# Side-chain swaps in a minibinder against an Actinomycetota carboxylesterase

Target carboxylesterase: MARVLCLHGLGGTGATMQPLADALSAIGHDVGAPSLPGHGSQPEDLIGIAWDDWLDSTHSFEPDVVVGQSMGAMLGLAMAAERRCRAAVAINPVATDPDAVEALEWRLSRGHEWLELGPSTVDEVAYARLPLAAVLAMHRGIATVVLTDVRVPVLIVTSANDEVVDPAGSAAVAAALGASVQRVTLHLGGHVATLDADRDTLIAAVIEFVADQV

Starting 66-residue minibinder: MKPPPKNRIVYNLLTSTYRETDDPEFKRRIARALLRLFRDDPDTREYLEQLFKGDPIFAEEYRRNR

Structure prediction before any mutation:
């Protein structure tokens, strides 16, 4: 059995990953699903948090496999590039987006501070708004991930109907990876796939992938 | 006309920024980014054309990206 680290996306918590973590634990894996720095409290606690704080928070874990969603997918790929896991699962990964960076920088320069997310379409414990600075920190951090240094097997899971992240970004990430890539497309749910209509399909795909790595 | 459901966060970020900036080159880059993002979504592209009706920068980029 494997040690598995589950990483949520910006504004989420470890609870976002819990259905997946529970399923992996039920079949005998040693699973962690922590809340990242600045998460699980108030959205103001993300102010001043940078990519390196999120990435450094993973140093207390020695996983065989990292399973990340959204920002957590890119943190997992960063760990893989640093050779800190033997395989990675990237659920709805966020590709580099220089247009988003430019717009975020401009809006911050104009005194805007918050991105309103509105109500969730899934039962997620998550922030309803994010500091623009935290969104920018995520995008800047994603741009530092050296995808060609990822030399371990990767599963990319993509929600075709993702309402937050461009699903085409999954193809861009896949093309940049230096190792074998498996792809699974989810057809019913949206961005927070771990809590949405395709949850059981996602869990089955992750279980099968992790089993092949041990 | 309904706003698009896909890529809602980036859609809102880019459309709000387009509306607020006075820099024509930045507006052109944003218009191109929106049209690329929704290249396979003709309903959203048509909605964007109507949303920015009368803006010559968006109109030019829309024609170039038909």
């Amino acid at each position: 059995m494997a040690r598995v680290l589950c990483l949520h996306g910006l504004g989420g918590t470890g609870a976002t990953m819990q259905p997946l973590a529970d399923a992996l634990s039920a079949i005998g894996h040693d699973v962690g699903a922590p809340s990242l720095p600045g998460h699980g409290s108030q959205p103001e606690d993300l102010i001043g948090i940078a990519w390196d704080d999120w990435l450094d928070s993973t140093h207390s874990f020695e996983p065989d496999v990292v399973v990340g969603q959204s920002m957590g997918a890119m943190l997992g790929l960063a760990m893989a590039a640093e050779r800190r896991c033997r395989a990675a699962v990237a659920i709805n990964p966020v590709a580099t987006d220089p247009d988003a960076v430019e717009a975020l920088e401009w809006r911050l320069s104009r005194g805007h501070e918050w991105l309103e997310l509105g109500p969730s379409t899934v039962d997620e414990v998550a922030y309803a708004r994010l500091p623009l600075a935290a969104v920018l920190a995520m995008h800047r951090g994603i741009a530092t991930v050296v995808l060609t240094d990822v030399r371990v097997p990767v599963l990319i899971v993509t929600s075709a109907n993702d309402e937050v992240v461009d699903p085409a970004g999954s193809a861009a990430v896949a093309a940049a990876l230096g190792a074998s890539v498996q792809r699974v497309t989810l057809h019913l749910g949206g961005h927070v796939a771990t809590l949405d209509a395709d949850r059981d399909t996602l869990i089955a795909a992750v279980i099968e992938f992790v089993a092949d790595q041990v | 006309m309904k706003p698009p459901p896909k890529n809602r966060i980036v859609y809102n970020l880019l459309t709000s920024t387009y509306r607020e900036t006075d820099d024509p080159e930045f507006k052109r880059r944003i218009a191109r980014a929106l049209l690329r993002l929704f290249r396979d979504d003709p309903d959203t592209r048509e909605y964007l054309e109507q949303l920015f009706k009368g803006d010559p920068i968006f109109a030019e980029e829309y024609r170039r990206n038909r």

The site comprised a helical face of the target (D99 to R107), the nearby H112, L115 and L117, and an acidic loop (E163 to D166). The binder met the helical face with its first two helices and the loop mainly with N7 to I9 and L37. Below, positions up to 66 belong to the binder and higher ones to the target. All structures and binding outcomes were computed, not measured.

## L14A

Swapping L14 for alanine caused a large predicted loss. The leucine, in the first helix, had only grazed D99 and A103, yet the variant could not be placed reliably on the target. Its bulk may have supported the binder's fold or filled the interface edge.

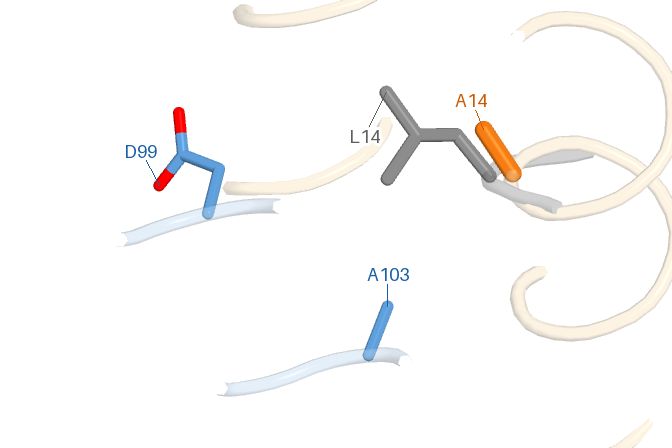
L14A beside target D99 and A103, with the old side chain gray, the new one orange and target residues blue. The close-ups each come from a single predicted structure, whose polar contacts are dashed; some don't hold up in repeat predictions, and the text doesn't count them.

## P5K and S16A

With P5K and S16A, the modelled interface improved greatly, and this variant became the best design so far. Loop position 5 still only brushed E163, as helical position 16 did R107, so contacts did not explain the gain. Lysine may have complemented the acidic loop, or alanine stabilized the helix.

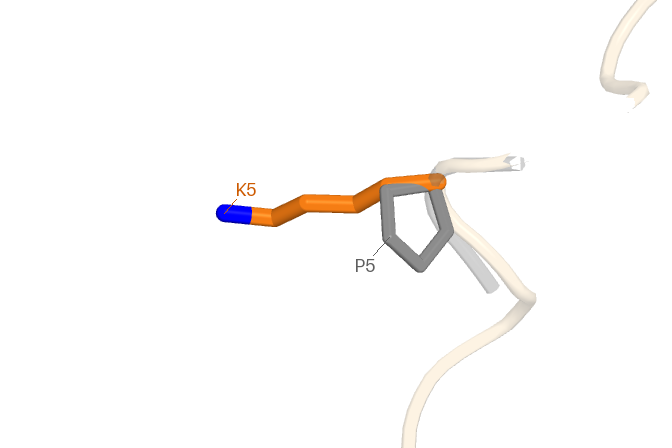
P5K, with no target residue close enough to be drawn.

## E20P, L37M and R39E

Predicted affinity decreased with E20P, L37M and R39E, which were discarded. Proline at position 20, in the first helix, still lay against W106 but lost glutamate's salt bridge to R107 and hydrogen bond to H112. M37 and E39 gave up packing and a salt bridge, respectively, with D166. V10 gained contact with A100, while N7 and T17 lost hydrogen bonds. Removing charge pairs on both sides of the site probably contributed.

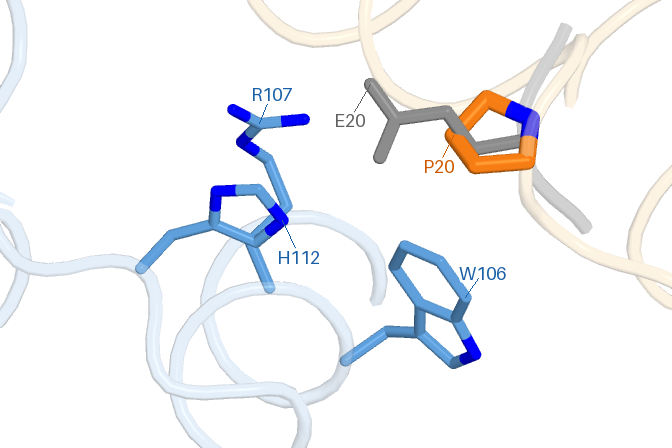
E20P with target W106, R107 and H112.

## L13I, F26L and L37F

Combining L13I, F26L and L37F made predicted binding far weaker. L13 had nestled among A100, A103, L104 and R107, while in the second helix F26 had covered E102 and W106, and L37 had met D166. All stayed hydrophobic but changed shape. With no dependable binding arrangement, no single swap could be blamed.

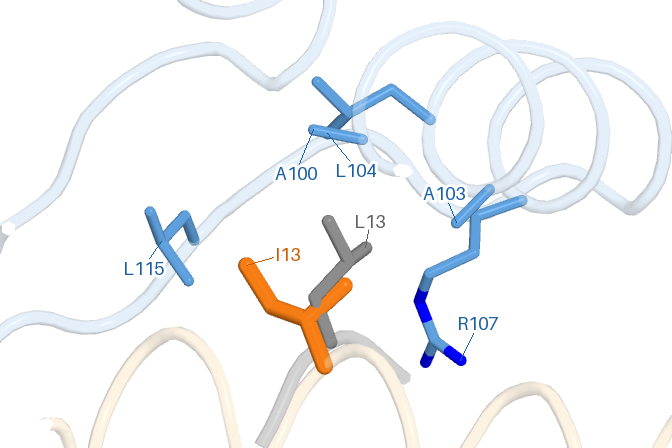
L13I with target A100, A103, L104, R107 and L115.

## F26N, L37A and R39K

The modelled interface deteriorated sharply with F26N, L37A and R39K, and the binder's placement became uncertain. Asparagine removed an aromatic partner for W106, alanine shortened the side chain against D166, and lysine replaced the arginine paired with that aspartate. Lost hydrophobic surface was a plausible cause.

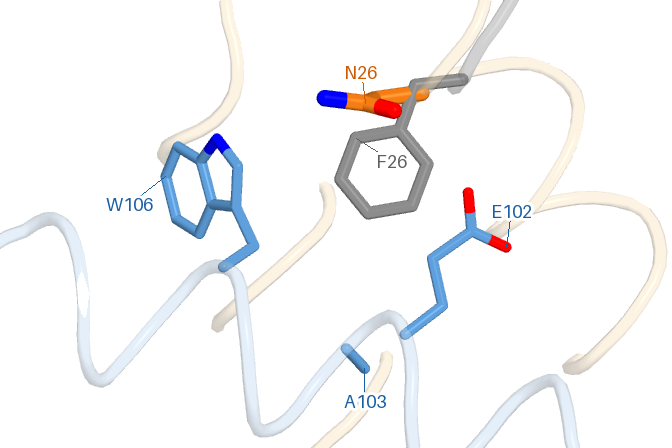
F26N with target E102, A103 and W106.

## T21I and L37F

T21I with L37F brought a large predicted loss. F37 spread across E163 to D166, but I21, just past the first helix, scarcely reached W106, against which threonine had rested. N7 gained packing on E163 but lost its hydrogen bond to the D166 backbone; L13 left A100, and T17 lost its bond to R107. The larger ring may have nudged the binder out of position.

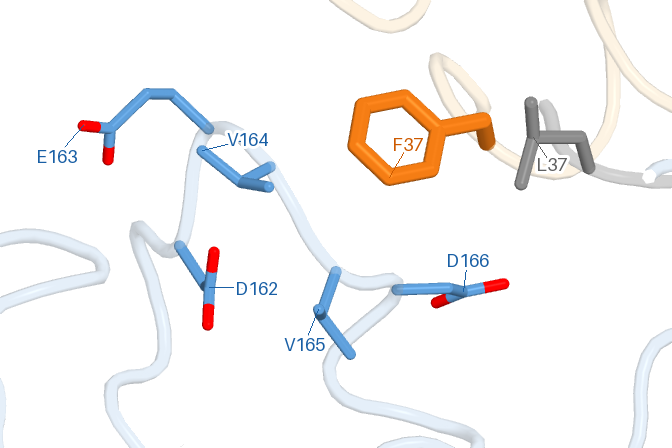
L37F along target D162 to D166.

## K5T and F26L

Predicted affinity decreased steeply with K5T and F26L. T5 remained marginal to E163, and L26 still contacted E102 and W106. T21 gained a hydrogen bond to W106 and R29 packed against E102, while L13 lost R107. These modest shifts left the drop unexplained, although losing either the positive charge or the ring could have mattered.

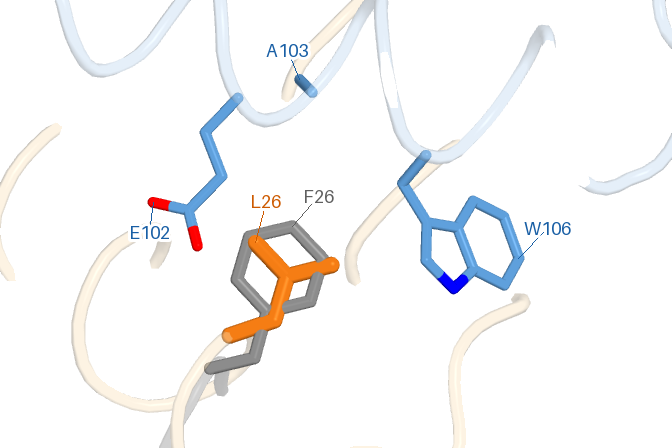
F26L with target E102, A103 and W106.

## R8A and F26L

Predicted binding was much weaker with R8A and F26L, and no credible complex emerged. R8 had bonded to E163 backbone to backbone, which alanine could in principle also do, though without a charge to complement the loop. Every variant containing F26L had fared badly, suggesting a preference for phenylalanine, but the swap was never tested alone.

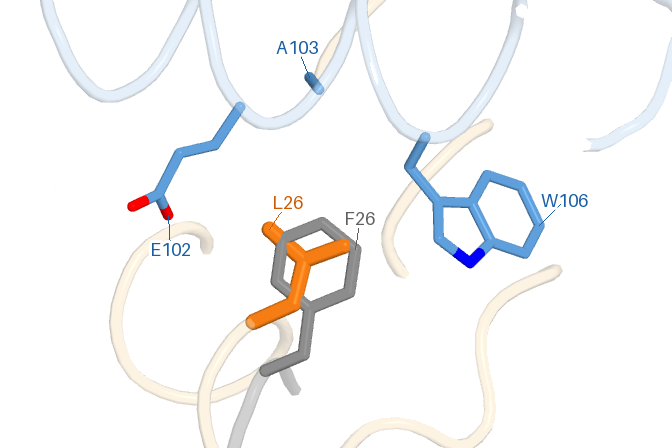
F26L beside target E102, A103 and W106.

## I9V and E20D

I9V and E20D left predicted affinity essentially unchanged and were not kept. The smaller valine loosened the first helix's contact with L115 and V164. Aspartate lost the bond to H112 but retained W106 packing and the R107 salt bridge, and the A16 backbone gained a bond to R107. Negative charge at position 20 thus seemed more important than reach.

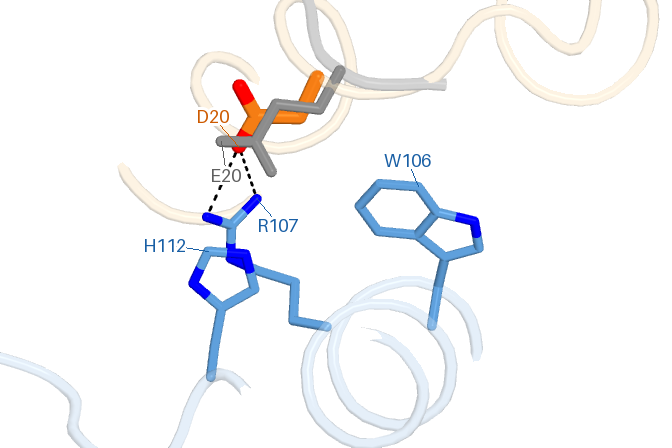
E20D with target W106, R107 and H112.

## L13H and A16E

After L13H and A16E, the modelled interface deteriorated severely, leaving no trustworthy placement. Histidine brought a polar ring to the position facing the largely nonpolar patch of A100, A103 and L104. That mismatch may have outweighed any attraction between E16 and R107.

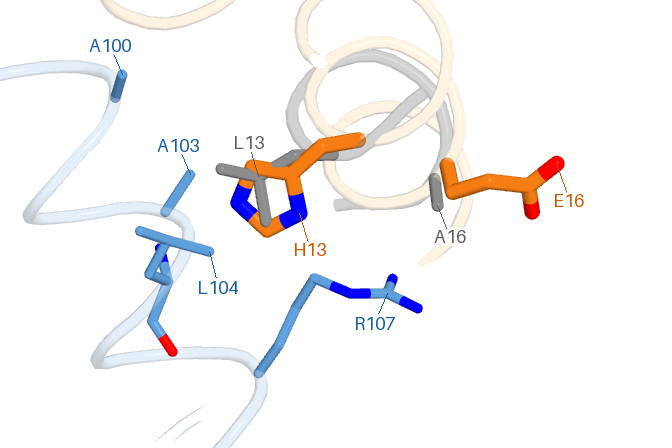
L13H and A16E with target A100, A103, L104 and R107.

## K6R, L13I and L14F

K6R, L13I and L14F together produced a predicted gain, and all were carried forward. F14 packed against D99, A100 and A103, where leucine had made only glancing contact. I13 kept A103 and L104 but released A100 and R107. In the N-terminal loop, K6 had bonded to the A160 backbone and touched N161, whereas R6 merely skimmed E163. Fuller packing at position 14 was the likeliest explanation, consistent with the L14A result, though it was not isolated.

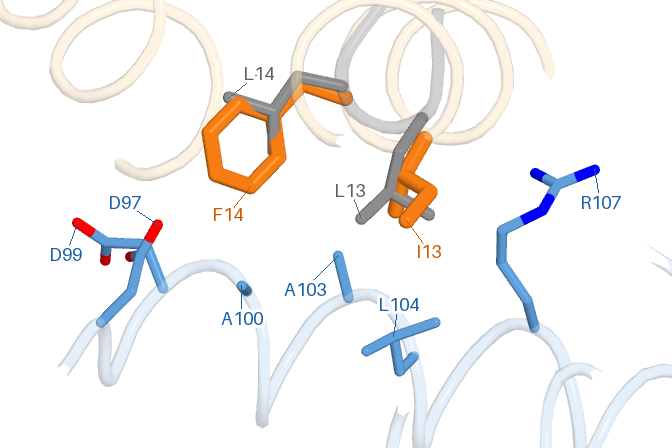
L13I and L14F with target D97, D99, A100, A103, L104 and R107.

## F14Q, T17M and F26R

F14Q, T17M and F26R led to a heavy predicted loss, with no well-defined complex. Polar side chains replaced both rings lying on the target helix. Methionine also removed the hydroxyl of T17, which had touched A103 and W106 and hydrogen-bonded to R107. Any of these could have undermined the fit.

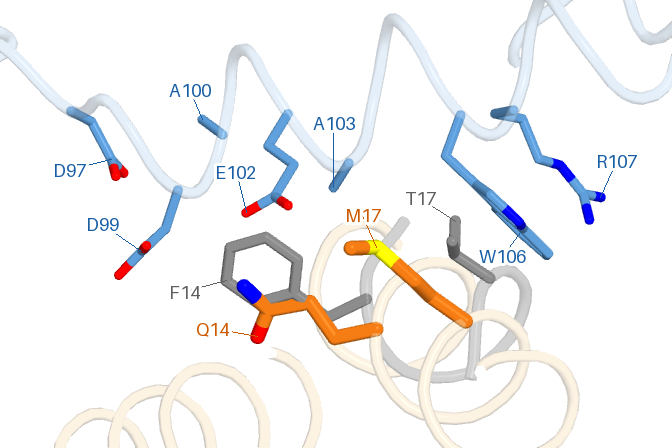
T17M and F14Q with target D97, D99, A100, E102, A103, W106 and R107.

## V10L

V10L alone increased predicted affinity and was added to the best design so far. In the first helix, valine had grazed D97; leucine also reached A100 and H139, though lightly. R36 gained a salt bridge to D97. The longer side chain may have filled a gap and helped seat the binder.

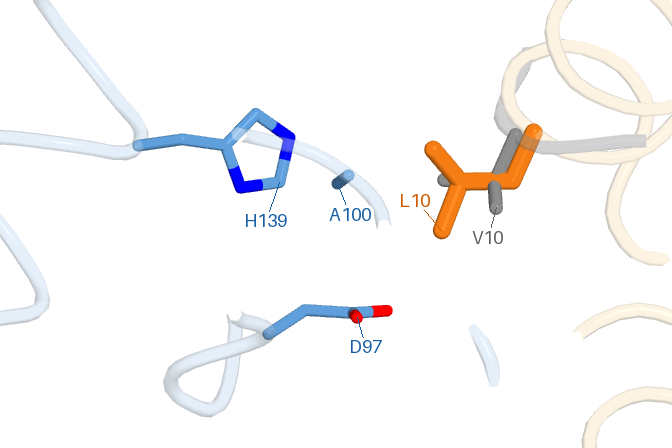
V10L with target D97, A100 and H139.

## L10F

With L10F, predicted binding stayed about the same, so leucine was retained. The ring packed against A100, L104 and H139, but I13 lost L104. The neighbors appeared to trade contact with the same surface.

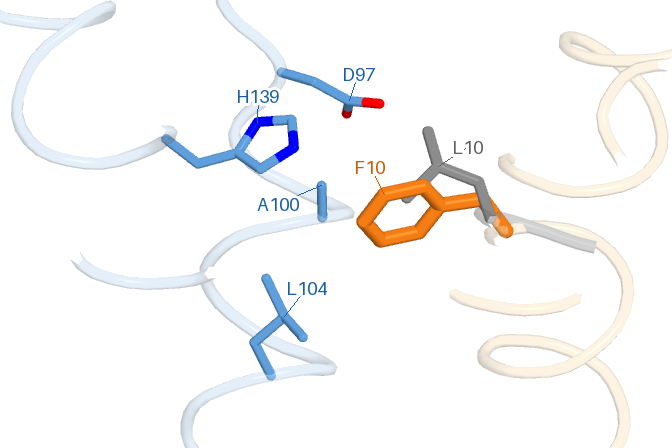
L10F with target D97, A100, L104 and H139.

## R8K, T17L and E20H

R8K, T17L and E20H weakened predicted binding considerably, and the variant could not be positioned with confidence. Lysine preserved the charge beside E163, but leucine lacked the hydroxyl of T17, and histidine the negative charge of E20. Removing both polar partners of R107 was a plausible cause.

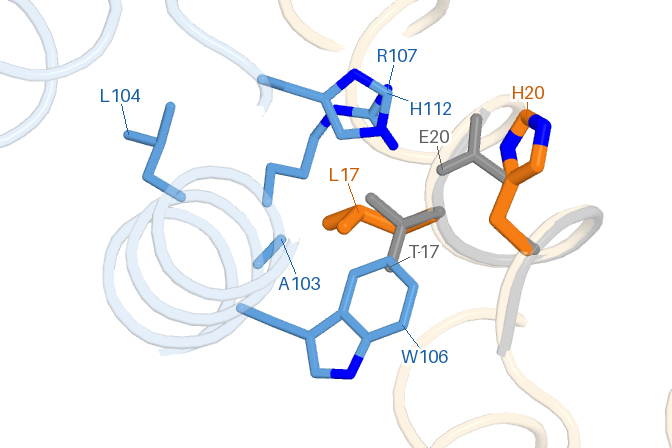
T17L and E20H, laid onto the earlier design's pose, with target A103, L104, W106, R107 and H112.

## Final design

The best design overall carried P5K, K6R, V10L, L13I, L14F and S16A. Its predicted binding was far stronger than that of the start, and its interface was modelled confidently.

Final sequence: MKPPKRNRILYNIFTATYRETDDPEFKRRIARALLRLFRDDPDTREYLEQLFKGDPIFAEEYRRNR

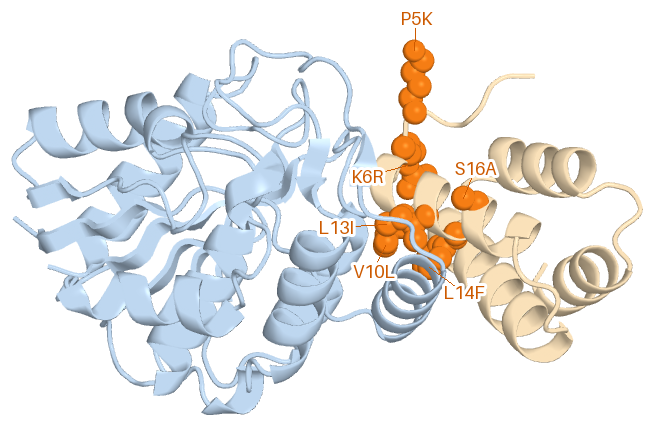
The final complex, with the target pale blue, the binder pale orange and side chains that differ from the start as orange spheres.

## What the predictions favor

The predictions favored hydrophobic cover over the target's A100, A103 and L104: leucine or phenylalanine at binder position 10, leucine or isoleucine at 13, and a bulky residue such as phenylalanine at 14. Around W106 and R107, they favored F26, threonines at 17 and 21, and an acid at 20.

The acidic residues were met by arginines: R29 at E102, R36 at D97 and D99, and R39 at D166. N7 and R8 held E163 through backbone bonds, and I9 rested on L115. Lysine at 5 and alanine at 16 helped as a pair.

Changes to avoid were alanine at 14, polar residues at 13 or 14, loss of the acid at 20, and replacement of T17, F26 or L37. Each accompanied weaker predicted binding, although only L14A was tested alone.